# Fitting an antibody to a putative pterin-4-alpha-carbinolamine dehydratase

A leucine at the very tip of the target chain marks this binding site. It follows a short helix, which lies near a second helix bearing both polar and nonpolar side chains. The target is a putative bacterial pterin-4-alpha-carbinolamine dehydratase, and the binder is an antibody Fv.

Target sequence: MKRLSEYPCAATPKGAPKLTDEQQRELVQQIVDWQIELNSGTAQLSRVYQVDNFVQAMAFANQITLIAEDGNHHPALLVEWGRIRVSWWSHSIGGLHLNDFVMAAKTDEIYNAL

Starting Fv: VH: QVQLVQSGAEVKKPGSSVKVSCKASGGPFTRRLLSWVRQAPGQGLEWMGWIIARTGRTNYAQKFQGRVIITADESSNTAYMELNSLKSEDTAVYYCAKFPPGLGVPSSGGSKYDEDIWGQGTMVTVSS VL: DIVLTQTPLSLPVSLGDQASISCRSSQSLDTPGVPVQLHWYLQKPGQSPKLLIYKVSDRYSGVPDRFSGSGSGTDFTLKISRVEAEDLGVYFCSQFILLKPPTFGAGTKLELK

The predicted pose of the binder on its target:
């Protein structure tokens, strides 16, 4: 099976079905450091990355911009000194789509390449 | 300061293979992409591929797909580039390098996060 | 792949001259919100390349202020305000986008007349 990070990403179409709980459990096995959380009733993928300081956290966020613009799919980012929380979900469906797992995996690759 | 030290020069016959090593010292081996680049005599630089040492994920230039194998061994802080089915046009200096990832903090001293690190190069000569 | 085209390929100078080298990319290197990943190297005979300018205009550690870079989109320039003997060698531009294939210009040989 192909790595999630190798899939192309595009904006999630309006009306696309949300992933089932079983589908989410299978996909999260490829992104083991991510958690599925509810935020105001919306399922989101979330991970906190540890980095050296605020400069590195901002630099990481800037690199995430590259994949977000390329895929026309954008995360929530919380940048703090020494850490960054990244959250992916599909606004158009109010939940999780394959694209969100793909972007989480690409985010991990950015982190591992820094 | 991370340093990259490569194995010594090699002379090879056409059809054989070469495996060049690149050992990191003075810092974490697994941070940043490690790329292999070659330079034929009198020619420009040609990227061959990179590896994410932490995960083993590689990406190869199309020209070398099927002939190049890049690996990393965390226990010895060493990456390897193997090039198979050598031809005379593979005669070149081979470099390992960690390029600046472009993290976007200008500073007069250069950022430790955007260090440009090159091995000394390994001359590989392919002749009969 | 992004093709980088340098001009001139050879640049004869006298010491003390101003020098200017152009790098043109086959497509825009601009991405809003992300620093442009266009860099300049100097390679002297028998040595690995040494980074001079990264992200278009930022001087790398230890690089004299007579070196400057500029440009955007597809057109980039390296300038040397007063060429010194230690500046002779081959200059090349490069682009590195994280997780994408890097590419290099063919080089410009800066040499004495």
């Amino acid at each position: 099976m192909k790595r999630l990070s190798e899939y192309p990403c595009a904006a999630t179409p309006k009306g696309a079905p949300k992933l089932t709980d079983e589908q989410q459990r299978e996909l999260v096995q490829q992104i083991v450091d991510w958690q599925i959380e509810l935020n105001s009733g919306t399922a989101q993928l979330s991970r906190v990355y540890q980095v050296d300081n605020f400069v590195q956290a901002m630099a990481f966020a800037n690199q995430i911009t590259l994949i977000a613009e390329d895929g026309n799919h954008h995360p929530a980012l919380l940048v703090e000194w020494g850490r960054i929380r990244v959250s992916w979900w599909s606004h158009s469906i109010g939940g999780l789509h394959l694209n969100d797992f793909v972007m989480a995996a690409k985010t991990d690759e950015i982190y591992n390449a820094l | 300061q991370v340093q990259l030290v490569q194995s010594g020069a090699e002379v090879k016959k056409p059809g054989s293979s070469v495996k060049v090593s690149c050992k990191a010292s003075g810092g974490p081996f697994t941070r940043r992409l490690l790329s292999w680049v070659r330079q034929a005599p009198g020619q420009g630089l040609e990227w061959m591929g990179w590896i994410i040492a932490r995960t083993g994920r590689t990406n190869y230039a199309q020209k070398f797909q099927g002939r190049v194998i890049i690996t990393a061994d965390e226990s010895s802080n060493t990456a390897y580039m193997e090039l198979n089915s050598l031809k005379s046009e593979d005669t070149a200096v081979y470099y390992c390098a960690k390029f600046p990832p472009g993290l976007g903090v200008p500073s007069s001293g250069g950022s430790k996060y955007d260090e440009d690190i090159w091995g000394q190069g390994t001359m590989v000569t392919v002749s009969s | 792949d992004i093709v980088l085209t340098q001009t001139p390929l050879s640049l004869p100078v006298s010491l003390g001259d101003q020098a200017s080298i152009s790098c043109r990319s086959s497509q825009s290197l601009d991405t809003p919100g992300v620093p442009v990943q266009l860099h300049w190297y100097l390679q002297k005979p028998g040595q690995s390349p040494k980074l001079l300018i990264y992200k278009v205009s930022d001087r790398y550690s230890g690089v004299p202020d007579r070196f400057s870079g500029s440009g955007s989109g597809t057109d980039f320039t390296l300038k040397i305000s007063r060429v010194e003997a230690e500046d002779l060698g081959v200059y090349f531009c490069s682009q590195f986008i994280l997780l994408k294939p890097p590419t290099f210009g063919a080089g410009t040989k800066l040499e004495l007349k």

All structures and binding outcomes here come from computed models of the complex, not from measurements. Heavy- and light-chain residues carry the prefixes H: and L: and are numbered sequentially along each chain, while target residues have no prefix. Each candidate applies one or two swaps to the running best and is compared with it.

## CDR-L1 beside Asn62

The first candidate swaps L:Gly33 to Leu in CDR-L1, where the glycine only grazes Asn62. Predicted binding is improved, and the swap is kept. The leucine lies against Asn62 and Thr65, and its neighbor L:Val34 also reaches Asn62. Across the interface, H:Tyr113 moves its hydrogen bond from Asn53 to Asp52, and CDR-H3 gives up some contact with Gln63. The leucine probably helps by covering helix surface that glycine leaves bare.

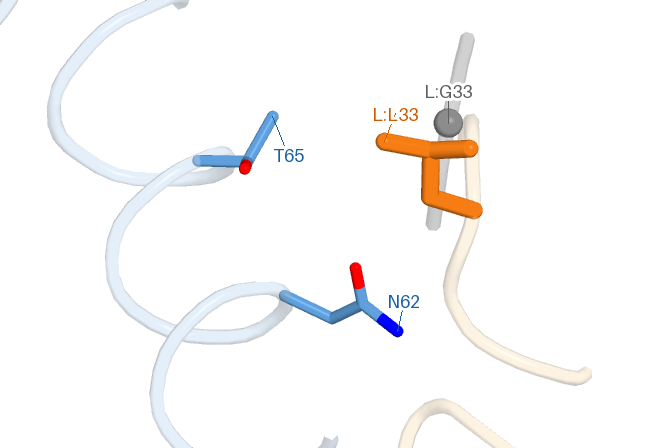
L:Gly33 to Leu beside Asn62 and Thr65, with the old side chain in gray, the new one in orange and target residues in blue. In every panel, a dashed line is a polar contact in that particular model; a bond that most other predictions lack is treated as absent in the text.

## The target's chain ends and their surroundings

H:Arg32, in CDR-H1, rests against the terminal Leu114. With H:Arg32 to Gly, the design ranks far lower, and the model cannot place the antibody with confidence. There are no reliable new contacts to read, but losing the side chain and loosening the backbone may leave this loop poorly supported.

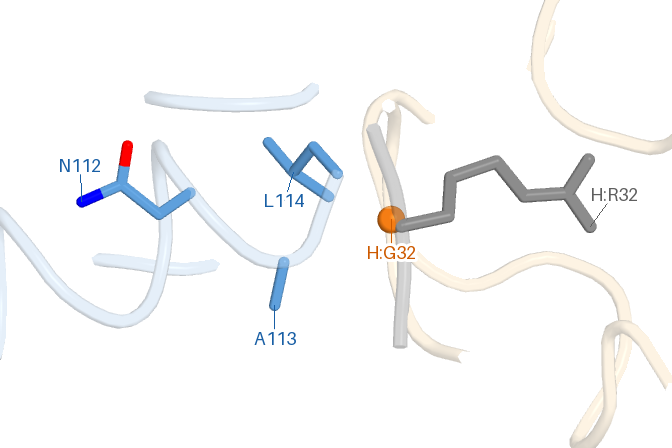
H:Arg32 to Gly, overlaid on the earlier pose, with Asn112, Ala113 and Leu114.

The next candidate pairs H:Arg57 to Leu with L:Thr31 to Glu. The arginine, in CDR-H2, forms salt bridges with Glu6 and Glu109 despite the like charge of Arg3 nearby, while the threonine brushes Leu66. Predicted binding is greatly reduced, and no dependable arrangement of the complex emerges. Leucine cannot make salt bridges, and glutamate brings a charge toward a nonpolar side chain. Either could be responsible.

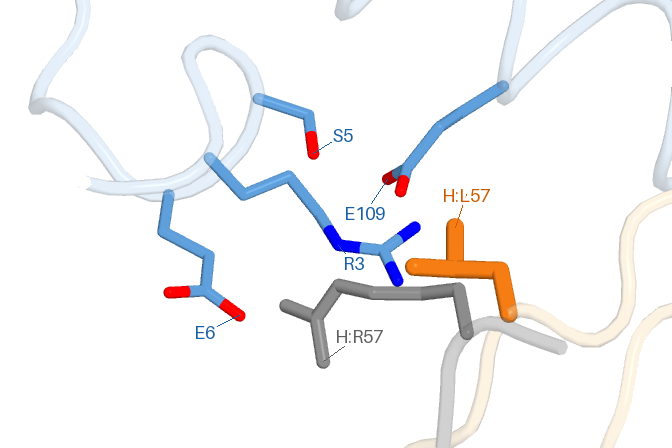
H:Arg57 to Leu, overlaid on the earlier pose, with Arg3, Ser5, Glu6 and Glu109.

Another pair combines H:Arg32 to Phe with L:Pro102 to Ala. The arginine still leans on Leu114, and the CDR-L3 proline makes no lasting contact with the target. This candidate is predicted to bind more tightly, so both swaps carry forward. H:Phe32 makes a backbone-to-backbone hydrogen bond with Asn112, while the alanine stays clear of the target. H:Arg31 now meets Asn112, H:Pro101 meets Leu114 and L:Val34 meets Gln63, although H:Arg54 loses its hydrogen bond to Asn112. Set beside the glycine result, this suggests that position H:32 benefits from bulk and need not be charged. Still, neither swap can take the credit alone.

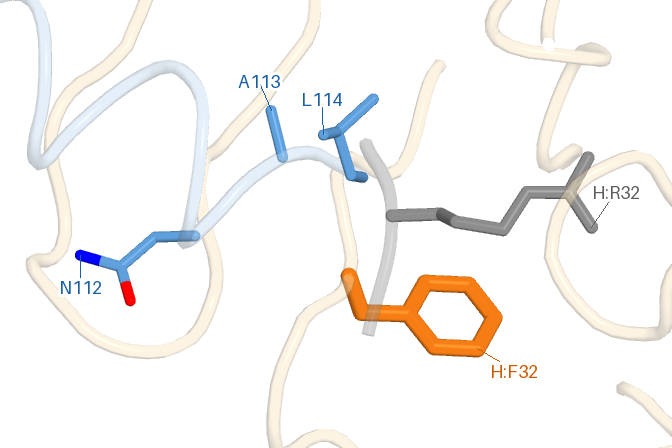
H:Arg32 to Phe beside Asn112, Ala113 and Leu114.

In CDR-L3, L:Leu99 sits against Glu109, Ile110 and Ala113 on the terminal helix. The swap is L:Leu99 to Arg. It is expected to hurt badly, and the modelled binding mode becomes uncertain. Although Glu109 offers an opposite charge, Ile110 and Ala113 are nonpolar, so a long, charged side chain probably fits poorly here.

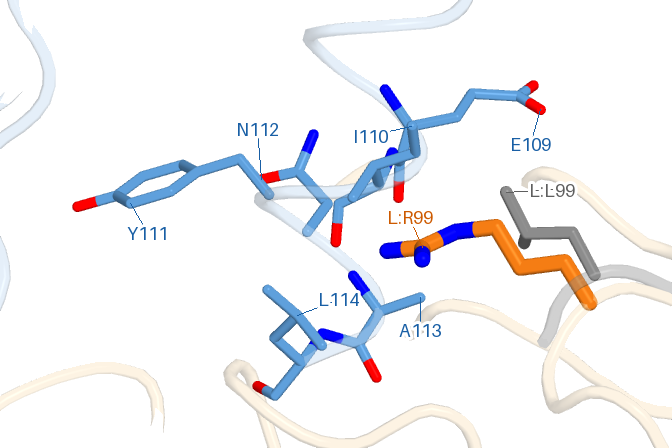
L:Leu99 to Arg, overlaid on the earlier pose, with the stretch from Glu109 to Leu114.

## CDR-H3 between the helices

H:Pro101 touches Leu114, and the next swap is H:Pro101 to Thr. Predicted binding is essentially unchanged, so the running best keeps its proline. Threonine preserves the Leu114 contact, and H:Leu103 gains one with Gln63. A compact side chain seems to be enough, even without the proline ring.

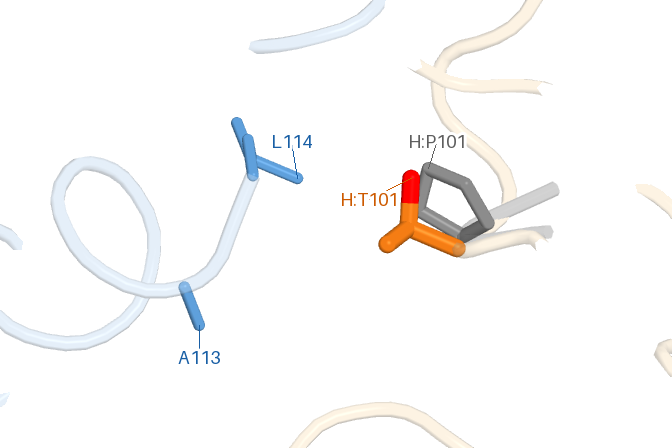
H:Pro101 to Thr beside Ala113 and Leu114.

Farther along the loop, H:Leu103 spans Ala59 and Leu114. Swapping H:Leu103 to Val gives a design that ranks higher and becomes the running best. Valine keeps the Ala59 contact and adds a backbone hydrogen bond to Gln56, while H:Arg31 gains a hydrogen bond to the backbone of Tyr111. The shorter side chain may let the loop settle closer to the helix, bringing polar groups within reach.

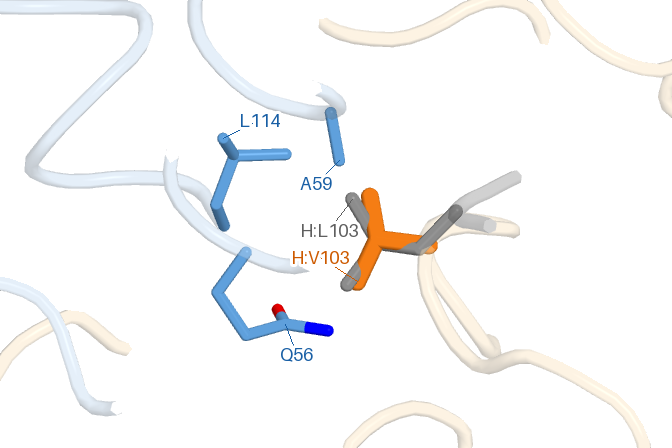
H:Leu103 to Val with Gln56, Ala59 and Leu114.

## CDR-L3 against the terminal helix

L:Leu99 to Phe puts an aromatic ring where leucine meets Glu109, Ile110 and Ala113. The candidate is predicted to bind more weakly. Phenylalanine reaches the same residues, but H:Ile52 loses touch with Asn112, and L:Leu98 with Gln63. The ring may push neighboring parts of the interface apart. Together with the arginine result, this points to a space suited to a medium-sized aliphatic side chain.

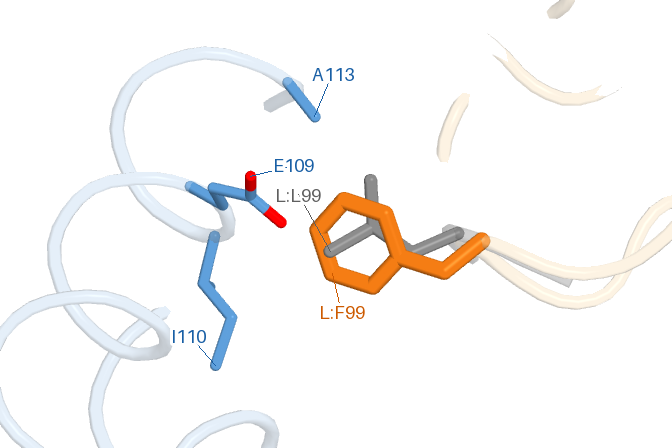
L:Leu99 to Phe with Glu109, Ile110 and Ala113.

Next door, L:Leu98 bridges the helices, touching Gln63 on one side and Ala113 and Leu114 on the other. L:Leu98 to Phe ranks lower. The ring keeps those partners and adds Ile110, but L:Val34 parts from Gln63. Leucine's shape probably suits this gap better, and an added contact does not guarantee a better fit.

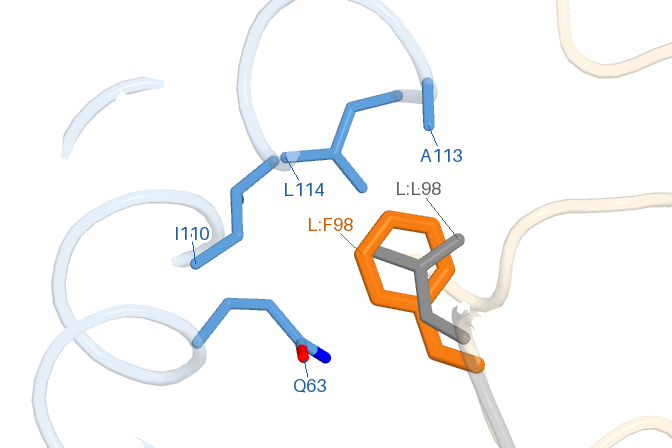
L:Leu98 to Phe among Gln63, Ile110, Ala113 and Leu114.

## The charged patch and the heavy-chain loops

H:Arg57 to Asp comes together with L:Pro32 to Ile. In the running best, the arginine lies against Arg3, Glu6 and Glu109 and forms a salt bridge with Glu109, while the CDR-L1 proline touches Leu66. Predicted binding falls sharply. Aspartate pairs with Arg3 but faces the like charge of Glu109, and the isoleucine fails to hold contact with the target. H:Thr55 also loses its backbone hydrogen bond to Arg3. Both candidates that remove H:Arg57 fare much worse, which suggests that its positive charge matters, though each includes a second swap.

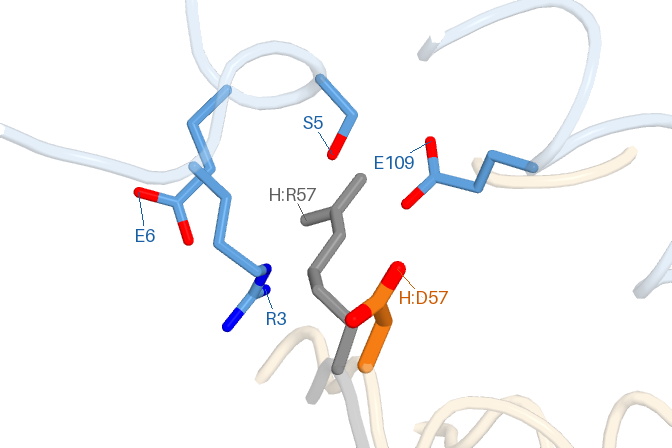
H:Arg57 to Asp with Arg3, Ser5, Glu6 and Glu109.

Back in CDR-H3, H:Pro101 to Gly removes the ring that rests on Leu114. The design ranks lower. Glycine only skims Gln63, and H:Val103 loses its backbone hydrogen bond to Gln56. A new salt bridge between H:Lys112 and Asp52 does not make up the difference. Since threonine is tolerated, the position probably needs a side chain to meet Leu114 and restrain the loop.

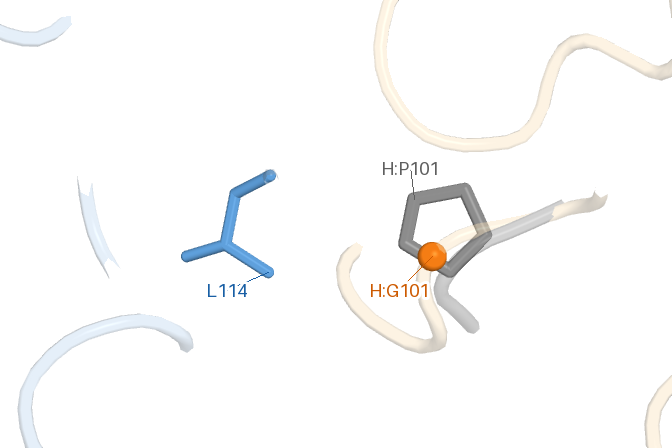
H:Pro101 to Gly beside Leu114.

In CDR-H1, H:Arg31 lies along Tyr111 and Asn112 and hydrogen-bonds to the Tyr111 backbone. The swap H:Arg31 to Met is expected to hurt. Methionine makes only faint contact with Tyr111, Asn112 and Leu114, and the H:Lys112 salt bridge to Asp52 again appears without rescuing the design. Backbone carbonyls at the end of a helix often lack partners, and methionine has no side-chain donor to offer them, which likely explains the loss.

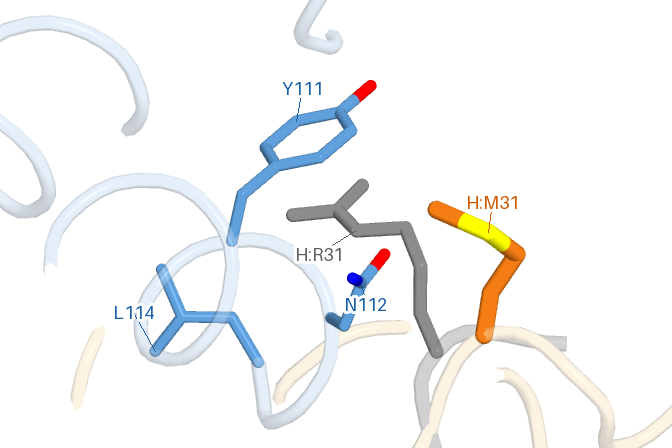
H:Arg31 to Met with Tyr111, Asn112 and Leu114.

## CDR-L3 near Leu66

L:Ile97 has no consistent contact with the target. With L:Ile97 to Leu, predicted binding is improved, and the swap joins the running best. The leucine reaches Leu66. The two side chains are isomers, but leucine branches farther from the backbone, which plausibly places its methyl groups against this nonpolar surface.

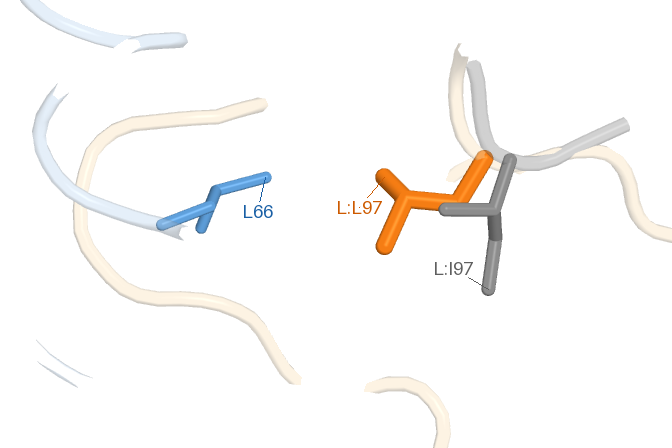
L:Ile97 to Leu beside Leu66.

L:Leu98 to Asn introduces an amide where leucine meets Gln63, Ala113 and Leu114. This candidate ranks far lower. Asparagine leaves those partners for Leu66, and L:Leu99 loses hold of Ile110 and Ala113, although H:Arg57 gains a hydrogen bond to the Ser5 backbone. With phenylalanine also disfavored, this position appears to need both the nonpolar character and the shape of leucine.

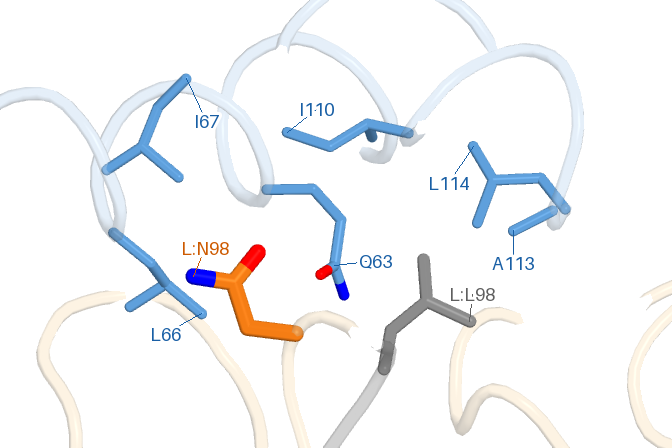
L:Leu98 to Asn with Gln63, Leu66, Ile67, Ile110, Ala113 and Leu114.

## The assembled interface

The best design overall carries H:Arg32 to Phe, H:Leu103 to Val, L:Gly33 to Leu, L:Ile97 to Leu and L:Pro102 to Ala. It ranks far higher than the starting antibody, and its interface is modelled with confidence.

Final Fv: VH: QVQLVQSGAEVKKPGSSVKVSCKASGGPFTRFLLSWVRQAPGQGLEWMGWIIARTGRTNYAQKFQGRVIITADESSNTAYMELNSLKSEDTAVYYCAKFPPGVGVPSSGGSKYDEDIWGQGTMVTVSS VL: DIVLTQTPLSLPVSLGDQASISCRSSQSLDTPLVPVQLHWYLQKPGQSPKLLIYKVSDRYSGVPDRFSGSGSGTDFTLKISRVEAEDLGVYFCSQFLLLKPATFGAGTKLELK

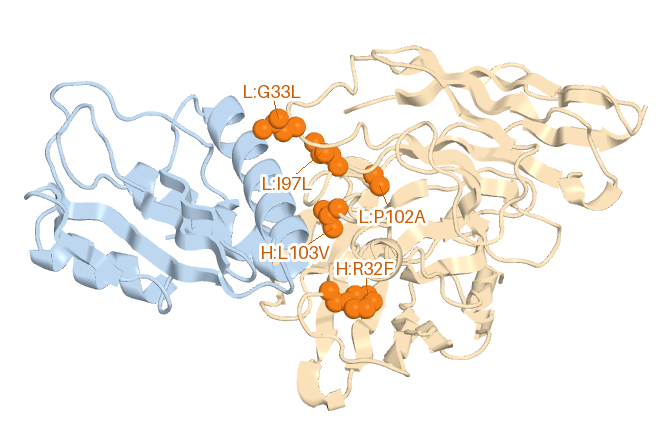
The whole final complex, with the target in pale blue, the antibody in pale orange and side chains that differ from the start as orange spheres.

## What this target wants from a binder

The predictions favor aliphatic side chains fitted closely to both helices. Leucines at L:98 and L:99 cover Ile110, Ala113 and Leu114, while leucines at L:33 and L:97 extend the contact over Asn62, Thr65 and Leu66. CDR-H3 does best with valine at H:103, against Ala59, and with a compact side chain such as proline or threonine at H:101, against Leu114.

Around this core, the models favor a hydrogen-bond donor such as H:Arg31 for the Tyr111 backbone. They also point to a bulky residue at H:32 and a positive charge at H:57 facing Glu109, though much of that evidence comes from paired swaps.

The predictions argue against glycine at H:32 or H:101, aromatic rings at L:98 or L:99, asparagine at L:98 and arginine at L:99. For the central side chains, a matching shape appears to count for more than extra size.